Biochemist: The target is an SCP domain-containing protein from Acidobacteriota.

Target sequence: MNSKLLLILFLTLISLPIQAQKRAGRPAPVLVDEIGSTAGKRPAEGRAERAARLRKGISASPIERDVFELLNAERSERKLPALVWDDTLAEVARKHSQNMANKKFFSHRGEDGSLVDDRAQKLGIFNWRAIGENIAFLQGYDNPAELAVERWMNSPGHRKNVLEEKWTQSAVGVAVGPDGSYYFTQVFLLR

Starting binder: MKFILPPDAEFELVDEKTRIYRVTWTYDDDGERSEAVVYLNEKGKIVGVFQNRSRDADDPDAL

Folding the sequences together gives this model.
């Protein structure tokens, strides 16, 4: 029915009168949970093996690969050039997804105040002409890769990032929280 | 996760069987207009959140 009275809190549902919401500006959807204890739940892959795989080519996990291929399928259907996977962008994306999962927040801005361009620069990407980022959080679904792409395509702003012709490189990073939630980060780059 | 809906948020039922609602709004993020999309179940629990951002280096002050 009418859900204008619903407010969503991680720990509690608080219903506010519509009038009380007038005082707030338009809030960024920052999901904050100060407890980030999920860092150690990544799949068991040796550090040296992952680093070698990242240095030798495409190193996507199965779900990262699924999302990336689905996004390129959306572009192919619209006769756009395929995005080229970039292992450094994958590291940028994975670190942000892992931070969001570990620290239980959802925002383009990291806890250190960094945005995607700052994070890319820290990993050696300095000369870009445009950079973009789509992020997603999903919980309670059996097929999160397909759902993430479907919902990105059903959002005008995210769809614009996915279908922007100027991007040349991209990557996807995915992290899983202990409660089974999925955090996705896709980074887009025009060099 | 904590979240405050803006007063002008629009709710759309997007899955009648699971009673999933989609809420969208725009906001200012570091000087740039951005879009947020949140998916809620009928109890108001967040089951999905989506955000996007882009920046053009040729206009670093466009934010």
């Amino acid at each position: 029915m009418n859900s204008k009275l619903l407010l969503i809190l991680f720990l509690t549902l608080i219903s506010l009168p519509i009038q009380a919401q007038k005082r707030a500006g338009r809030p960024a959807p920052v999901l904050v949970d100060e407890i980030g204890s999920t860092a150690g739940k990544r799949p068991a892959e040796g550090r040296a093996e992952r680093a070698a795989r990242l240095r030798k080519g495409i190193s996507a996990s199965p779900i990262e690969r699924d999302v990336f291929e689905l996004l390129n399928a959306e572009r192919s259907e619209r006769k756009l050039p395929a995005l080229v996977w970039d292992d450094t962008l994958a590291e940028v994306a994975r670190k942000h997804s892992q931070n969001m999962a570990n620290k239980k927040f959802f925002s383009h801005r990291g806890e250190d105040g960094s945005l995607v361009d700052d994070r890319a620069q820290k990993l050696g990407i300095f000369n870009w002409r445009a950079i973009g980022e789509n992020i997603a959080f999903l919980q309670g679904y059996d097929n999160p890769a397909e759902l993430a792409v479907e919902r990105w395509m059903n959002s005008p702003g995210h769809r614009k990032n996915v279908l922007e012709e100027k991007w040349t490189q991209s990557a996807v990073g995915v992290a899983v929280g202990p409660d089974g939630s999925y955090y996705f980060t896709q980074v887009f780059l025009l060099r | 996760m904590k979240f405050i809906l803006p007063p002008d948020a629009e709710f759309e039922l997007v899955d009648e069987k699971t009673r999933i609602y989609r809420v969208t709004w725009t906001y200012d993020d570091d000087g740039e207009r951005s879009e947020a999309v949140v998916y809620l179940n009928e109890k108001g629990k967040i089951v999905g959140v989506f955000q996007n951002r882009s920046r053009d280096a040729d206009d670093p002050d466009a934010l």

Structural biologist: All structures and outcomes here are computed, not measured by experiment.

Biochemist: The first trial makes P6S, D8E and F50S. In the binder's loop, Pro6 grazes the target and Asp8 has no steady contact. On its fourth strand, Phe50 packs against the target's Ala136, Leu138, Ala148, Arg151, Trp152 and His158. Is binding tighter or looser?

Structural biologist: Looser, by prediction, and no reliable pose emerges. Serine probably cannot fill that largely hydrophobic site, though the loop replacements may contribute.

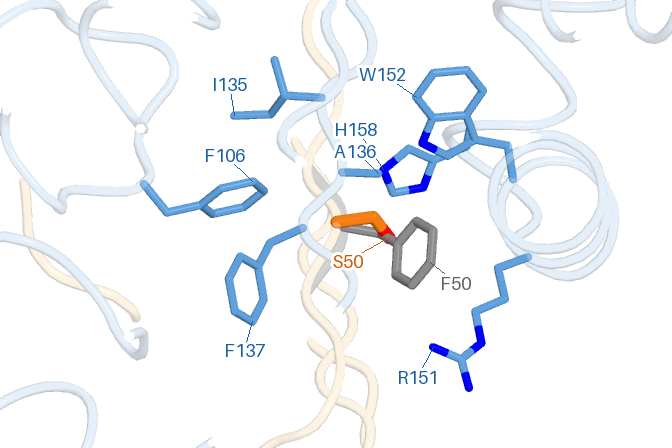
F50S near the target's Ala136, Arg151, Trp152 and His158, with the old side chain gray, the new one orange and target residues blue. Here and below, any dashes link polar atoms that lie close in one sampled model; the discussion ignores those that don't recur across predictions.

Biochemist: Next, D29E and Q51M. Asp29 brushes the target's His108 and Arg109, while Gln51 lies against its Phe106, His108 and Ile135. Does this favour binding?

Structural biologist: The prediction favours it, making this the current lead. Glu29 forms a salt bridge with the target's Arg109, and Met51 keeps glutamine's contacts. Longer reach at 29 and a greasier side chain at 51 could both help.

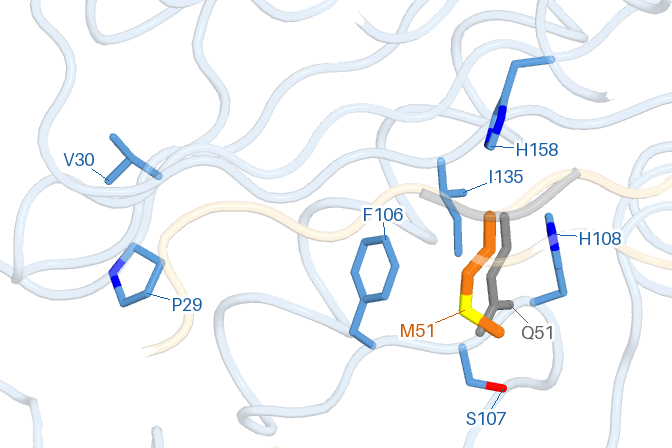
Q51M beside the target's Phe106, His108 and Ile135.

Biochemist: Are Y21W and A57L beneficial? Tyr21 has no steady contact, and Ala57, in the binder's closing loop, rests on the target's Trp128 and Arg129.

Structural biologist: Yes, they are predicted to help, and both carry forward. Trp21 stays off the interface, and Leu57 keeps the same partners, perhaps covering them better. The binder also shifts, and its Ala62 backbone hydrogen-bonds to the target's Lys160.

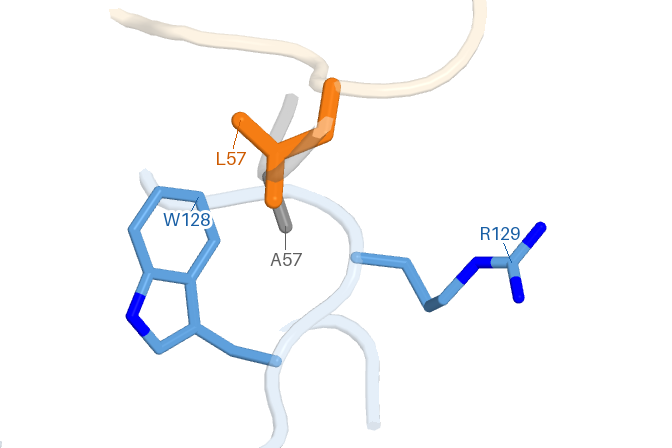
A57L beside the target's Trp128 and Arg129.

Biochemist: What's the verdict on M1L, I4M and N52D? Met1 and Ile4 touch the target's Phe137 and Ile8, respectively. Asn52 packs on its Gly157 and His158.

Structural biologist: Unfavourable, with weaker predicted binding. Leu1 and Met4 lose their contacts, while Asp52 keeps asparagine's. Either lost packing or a new charge within the interface could be responsible.

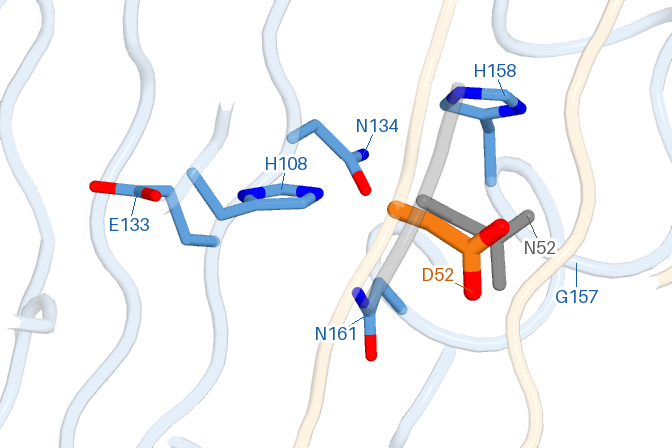
N52D near the target's His108, Gly157 and His158.

Biochemist: Do F3Y, E35T and V49Y tighten or loosen binding? Phe3 only skims the target, Glu35 hydrogen-bonds to its Ser155 and Gly157, and Val49 packs on its Phe106 and Phe137.

Structural biologist: Neither; predicted binding is about the same, so the current lead stays. Tyr3 has no steady contact, Thr35 loses the hydrogen bonds, and Tyr49 keeps valine's partners. Those bonds may be dispensable, or the effects may cancel.

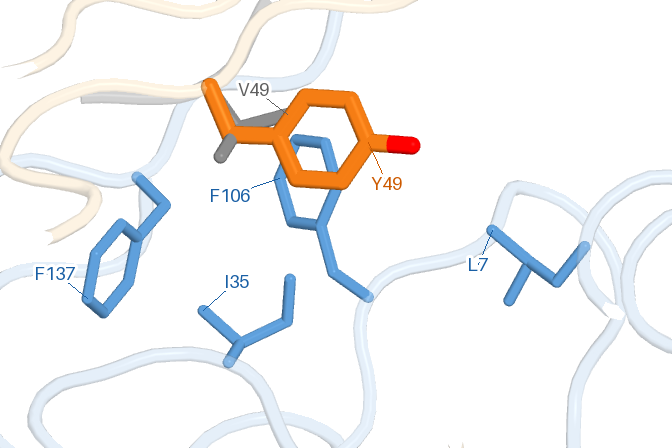
V49Y near the target's Phe106 and Phe137, with the old binder laid onto the new pose.

Biochemist: How about K2F, W21F and R53E? Lys2 grazes the target's N-terminal segment and Trp21 has no steady partner. Arg53, on the fourth strand, packs against the target's His108 and Leu115.

Structural biologist: The prediction disfavours them. Neither phenylalanine engages, and Glu53 keeps its backbone bonds but loses the target's Leu115. The binder's Asp30 also loses its salt bridge to the target's Arg109. Shortening residue 53 and reversing its charge may both hurt.

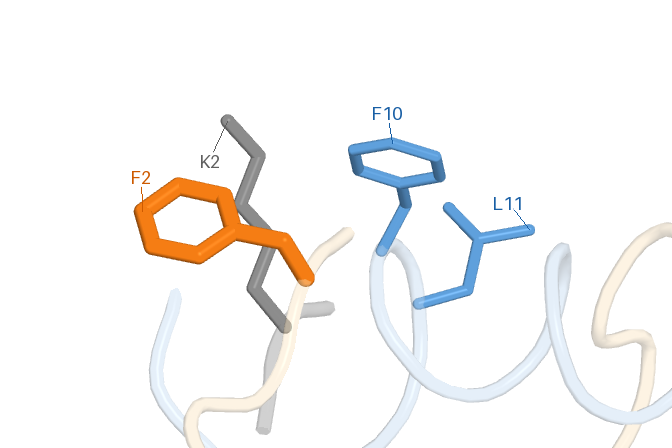
K2F near the target's Phe10 and Leu11, with the old binder laid onto the new pose.

Biochemist: Is there a benefit from R19L, Y39S and N52D? Arg19 has no steady contact, Tyr39 rests on the target's Arg151, and Asn52 on its Gly157 and His158.

Structural biologist: No, they are predicted to be detrimental. Leu19 stays unengaged, Ser39 scarcely reaches the target's Arg151, and Asp52 again keeps its contacts. Both N52D trials lose ground, which casts suspicion on it without isolating it.

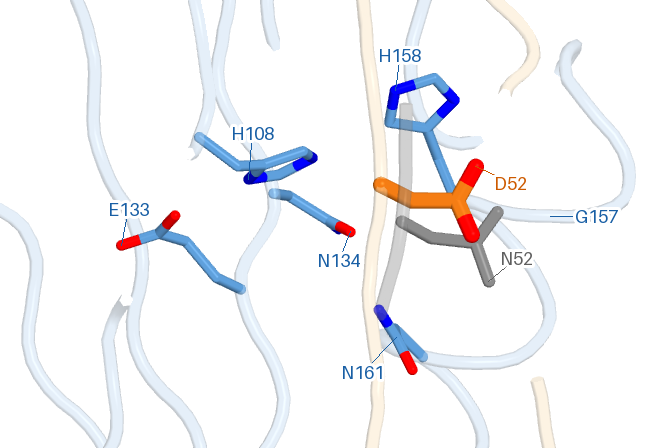
N52D among the target's His108, Glu133, Gly157 and His158.

Biochemist: And the verdict on L40K with D58Y? Leu40, on the third strand, brushes the target's Leu16. Asp58 forms a salt bridge with its Arg129.

Structural biologist: Much weaker predicted binding. Lys40 has no steady contact, and Tyr58 hardly meets the target's Arg129. Losing the charge pair probably matters, and lysine might also disturb the binder's own packing.

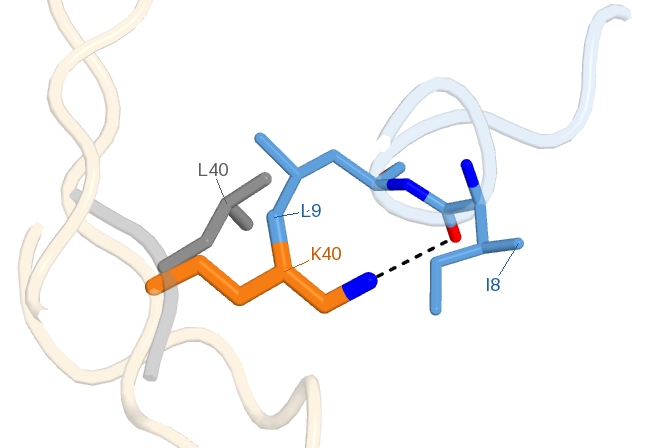
L40K near the target's Ile8 and Leu9, with the old binder laid onto the new pose.

Biochemist: Is binding tighter or looser with D30E and F50L? Asp30 pairs with the target's Arg109, and Phe50 sits against its Ala136, Leu138, Arg151, Trp152 and His158.

Structural biologist: Tighter in the model, so this becomes the current lead. Glu30 loses the salt bridge, while Leu50 keeps all but Leu138. Leucine apparently fills the site well enough. The gain may come from a shift that lets the binder's Lys2 form backbone hydrogen bonds with the target's Lys104 and Phe106.

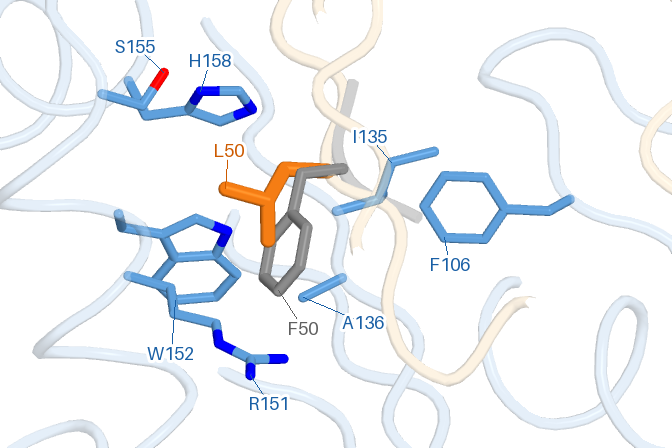
F50L among the target's Ala136, Arg151, Trp152 and His158.

Biochemist: Do Y39F and M51E favour binding? Tyr39 lies on the target's Arg151, and Met51 on its Phe106, His108 and Ile135.

Structural biologist: They strongly disfavour it in the prediction. Both keep their packing partners, and Glu51 even adds a backbone hydrogen bond, so contacts don't explain the drop. A charge against those largely nonpolar neighbours is plausibly costly.

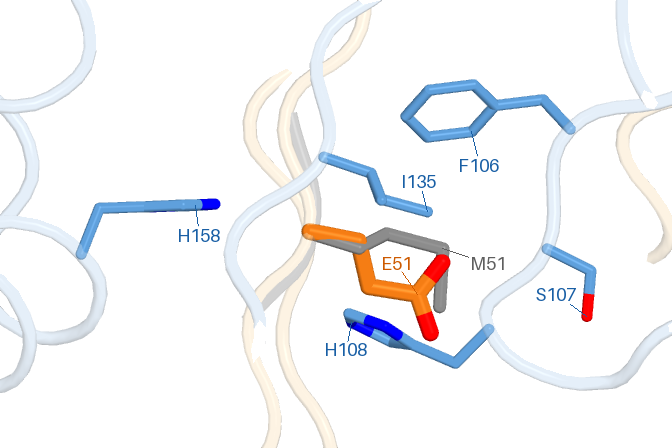
M51E beside the target's Phe106, His108 and Ile135.

Biochemist: Are F3D and D58E beneficial? Phe3 now packs on the target's Phe106, and Asp58 pairs with its Arg129.

Structural biologist: No, they are predicted to be very detrimental. Glu58 keeps the salt bridge, but Asp3 disengages, and the binder's Met1 leaves the target's Phe106, Phe137 and Tyr183. A charge there seems to dislodge the hydrophobic N-terminus.

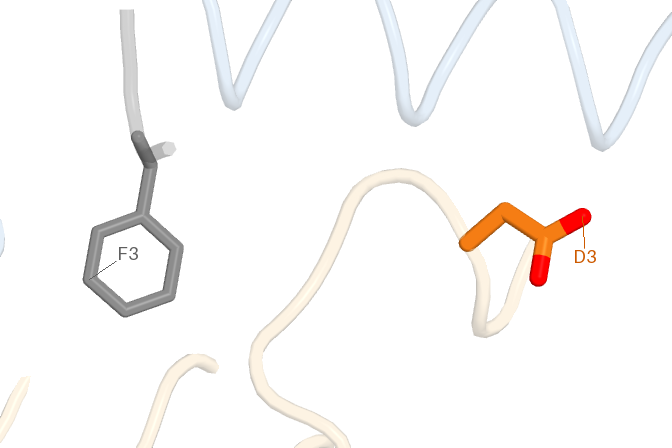
F3D, with the old binder laid onto the new pose and no target residue close enough to draw.

Biochemist: What's the verdict on Y27D, E30D and S54V? Tyr27 packs on and hydrogen-bonds to the target's Arg109, Glu30 has no steady partner, and Ser54 grazes the target's Ile131, Gly132 and Asn161.

Structural biologist: Favourable: predicted binding improves, and all three join the current lead. Asp27 and the restored Asp30 form salt bridges with the target's Arg109, while Val54 packs on its Trp167. Charge pairing and added hydrophobic contact could each contribute.

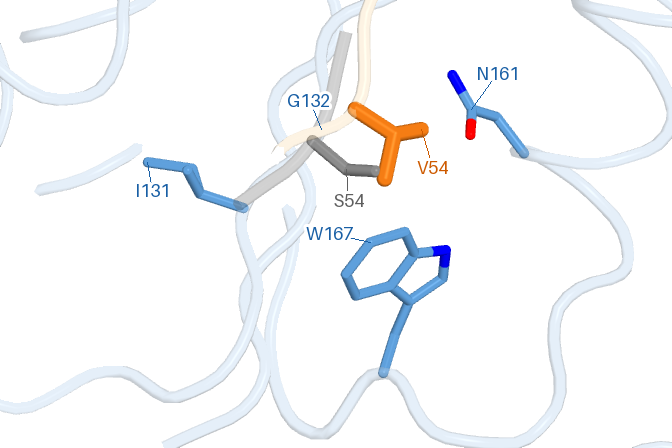
S54V near the target's Ile131, Gly132, Asn161 and Trp167.

Biochemist: Tighter or looser with E29F and L50A? Glu29 rests on the target's Arg109, and Leu50 on its Ala136, Arg151, Trp152 and His158.

Structural biologist: Far looser, by prediction. Ala50 retains only His158. Phe29 still packs on the target's Arg109, but the binder's Asp27 loses its salt bridge there. As with serine, a small residue 50 probably leaves the site underfilled.

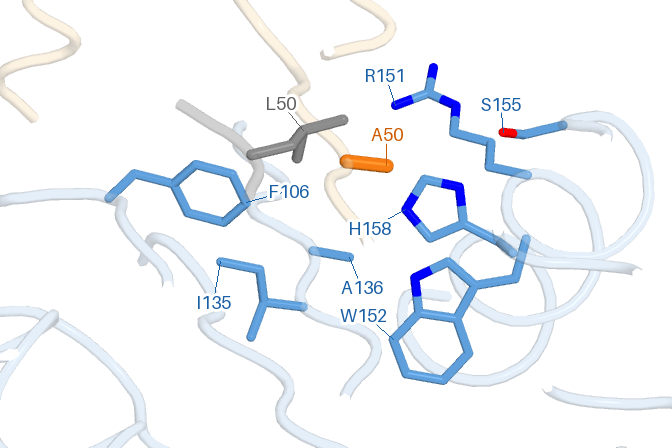
L50A among the target's Ala136, Arg151, Trp152 and His158.

Biochemist: Do M51F and R53G favour binding? Met51 packs on the target's Phe106, His108 and Ile135, and Arg53 on its His108 and Leu115. Their backbones pair with its Ile135 and Glu133, respectively.

Structural biologist: The prediction is heavily against them, and the binder adopts a different pose. Phe51 lies on the target's Pro29, Phe106 and Ser107, Gly53 makes only glancing contact, and both pairings vanish. A rigid ring and a flexible glycine may together unsettle the strand.

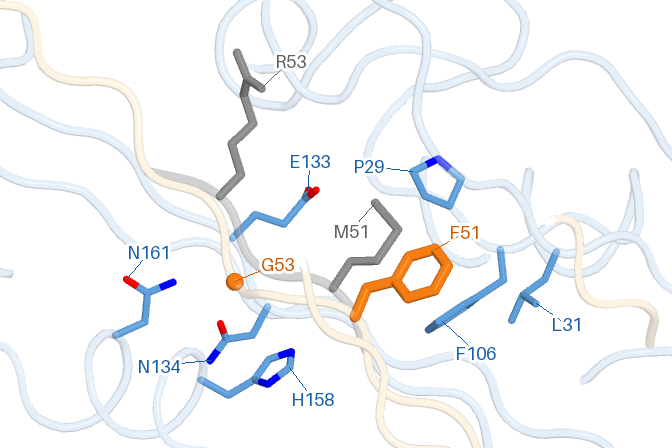
M51F and R53G near the target's Pro29, Phe106, Glu133 and His158.

Biochemist: Is there a benefit from K17G, R53L and D58E? Lys17 has no steady contact, Arg53 lies on the target's His108 and Leu115, and Asp58 pairs with its Arg129.

Structural biologist: No, binding is expected to weaken. Gly17 stays unengaged and Glu58 keeps the salt bridge. Leu53 holds the target's His108 but misses Leu115, as glutamate did, suggesting that length matters.

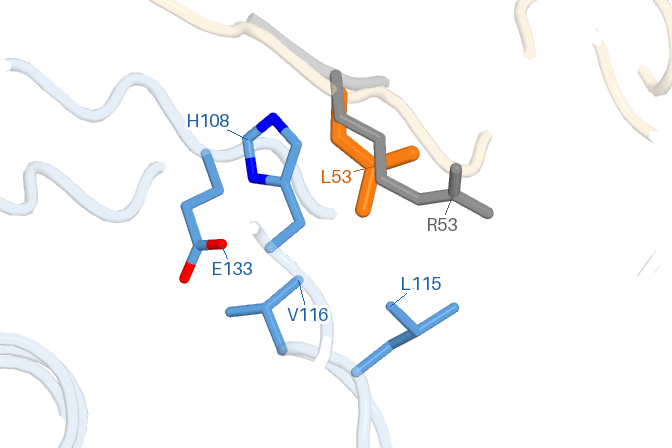
R53L near the target's His108, Leu115 and Glu133.

Biochemist: What about E29Q and R53K? Glu29 packs on the target's Arg109, and Arg53 on its His108 and Leu115.

Structural biologist: Neutral: predicted binding is about unchanged, and the current lead stays. Both replacements preserve those contacts. Lysine seems to supply the length and charge that suit 53, while 29 apparently manages without a charge.

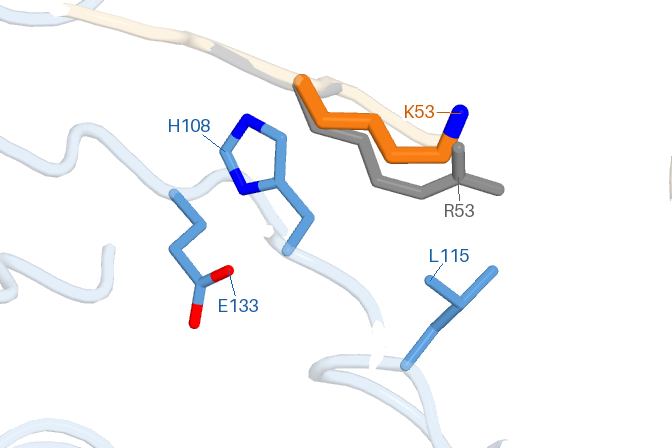
R53K beside the target's His108, Leu115 and Glu133.

Biochemist: Do L40S and D58Y tighten or loosen binding? Leu40 now has no steady contact, and Asp58 still pairs with the target's Arg129.

Structural biologist: They loosen it in the model. Ser40 stays unengaged, and Tyr58 packs on the target's Arg129 without a salt bridge. The lost charge is again suspect, but both D58Y trials also remove the binder's Leu40.

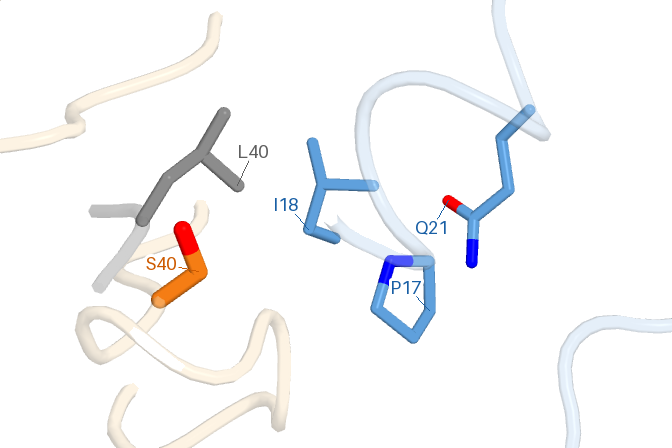
L40S near the target's Pro17, Ile18 and Gln21.

Biochemist: Do Y39E and K45Q favour binding? Tyr39 packs on the target's Arg151, and Lys45, in a loop, has no steady partner.

Structural biologist: Neither way, the prediction suggests, so they are not kept. Gln45 stays unengaged, while Glu39 forms a salt bridge with the target's Arg151 and hydrogen-bonds to its Tyr141. These may simply offset the lost ring packing.

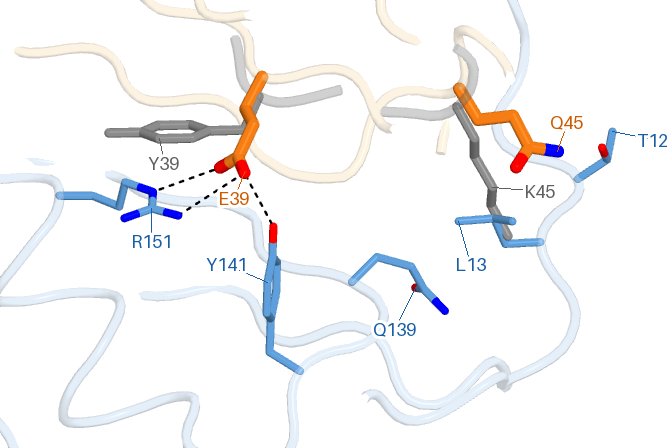
Y39E and K45Q, with the target's Gln139, Tyr141 and Arg151.

Biochemist: Which design is best overall?

Structural biologist: The current lead, carrying Y21W, Y27D, D29E, F50L, Q51M, S54V and A57L. Its modelled interface is confident, and it is predicted to bind far better than the start.

Final binder: MKFILPPDAEFELVDEKTRIWRVTWTDDEDGERSEAVVYLNEKGKIVGVLMNRVRDLDDPDAL

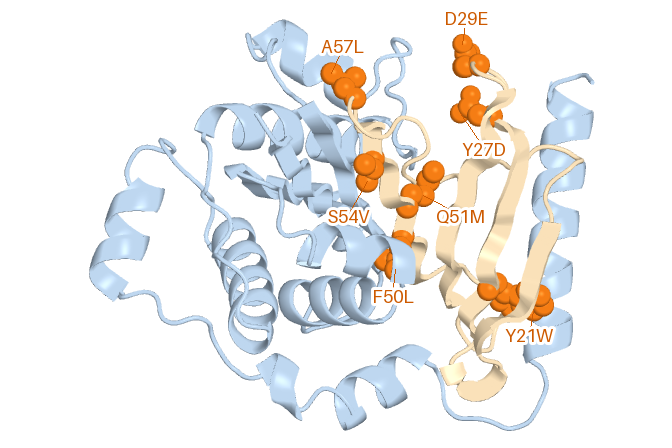
The final complex, with the target pale blue, the binder pale orange and side chains that differ from the start as orange spheres.

Biochemist: What does this target want from a binder?

Structural biologist: The predictions favour an extended segment, binder positions 47 to 57, pairing backbone to backbone along the target's Arg129 to Gln139. It suits a large hydrophobic residue at 50, uncharged methionine at 51, and arginine or lysine at 53. Val54 and Leu57 cover the target's Trp167 and Trp128, and the binder's Met1 and Phe3 pack around the target's Phe106.

Charge pairs flank this core: binder aspartates at 27 and 30 for the target's Arg109, Asp58 for its Arg129, and binder Arg55 for its Asp117.

The predictions argue against small residues at 50, shorter ones at 53, phenylalanine at 51, acids at 3, 51 or 52, and replacing Leu40 or Asp58. Every trial combines replacements, so each preference remains an inference.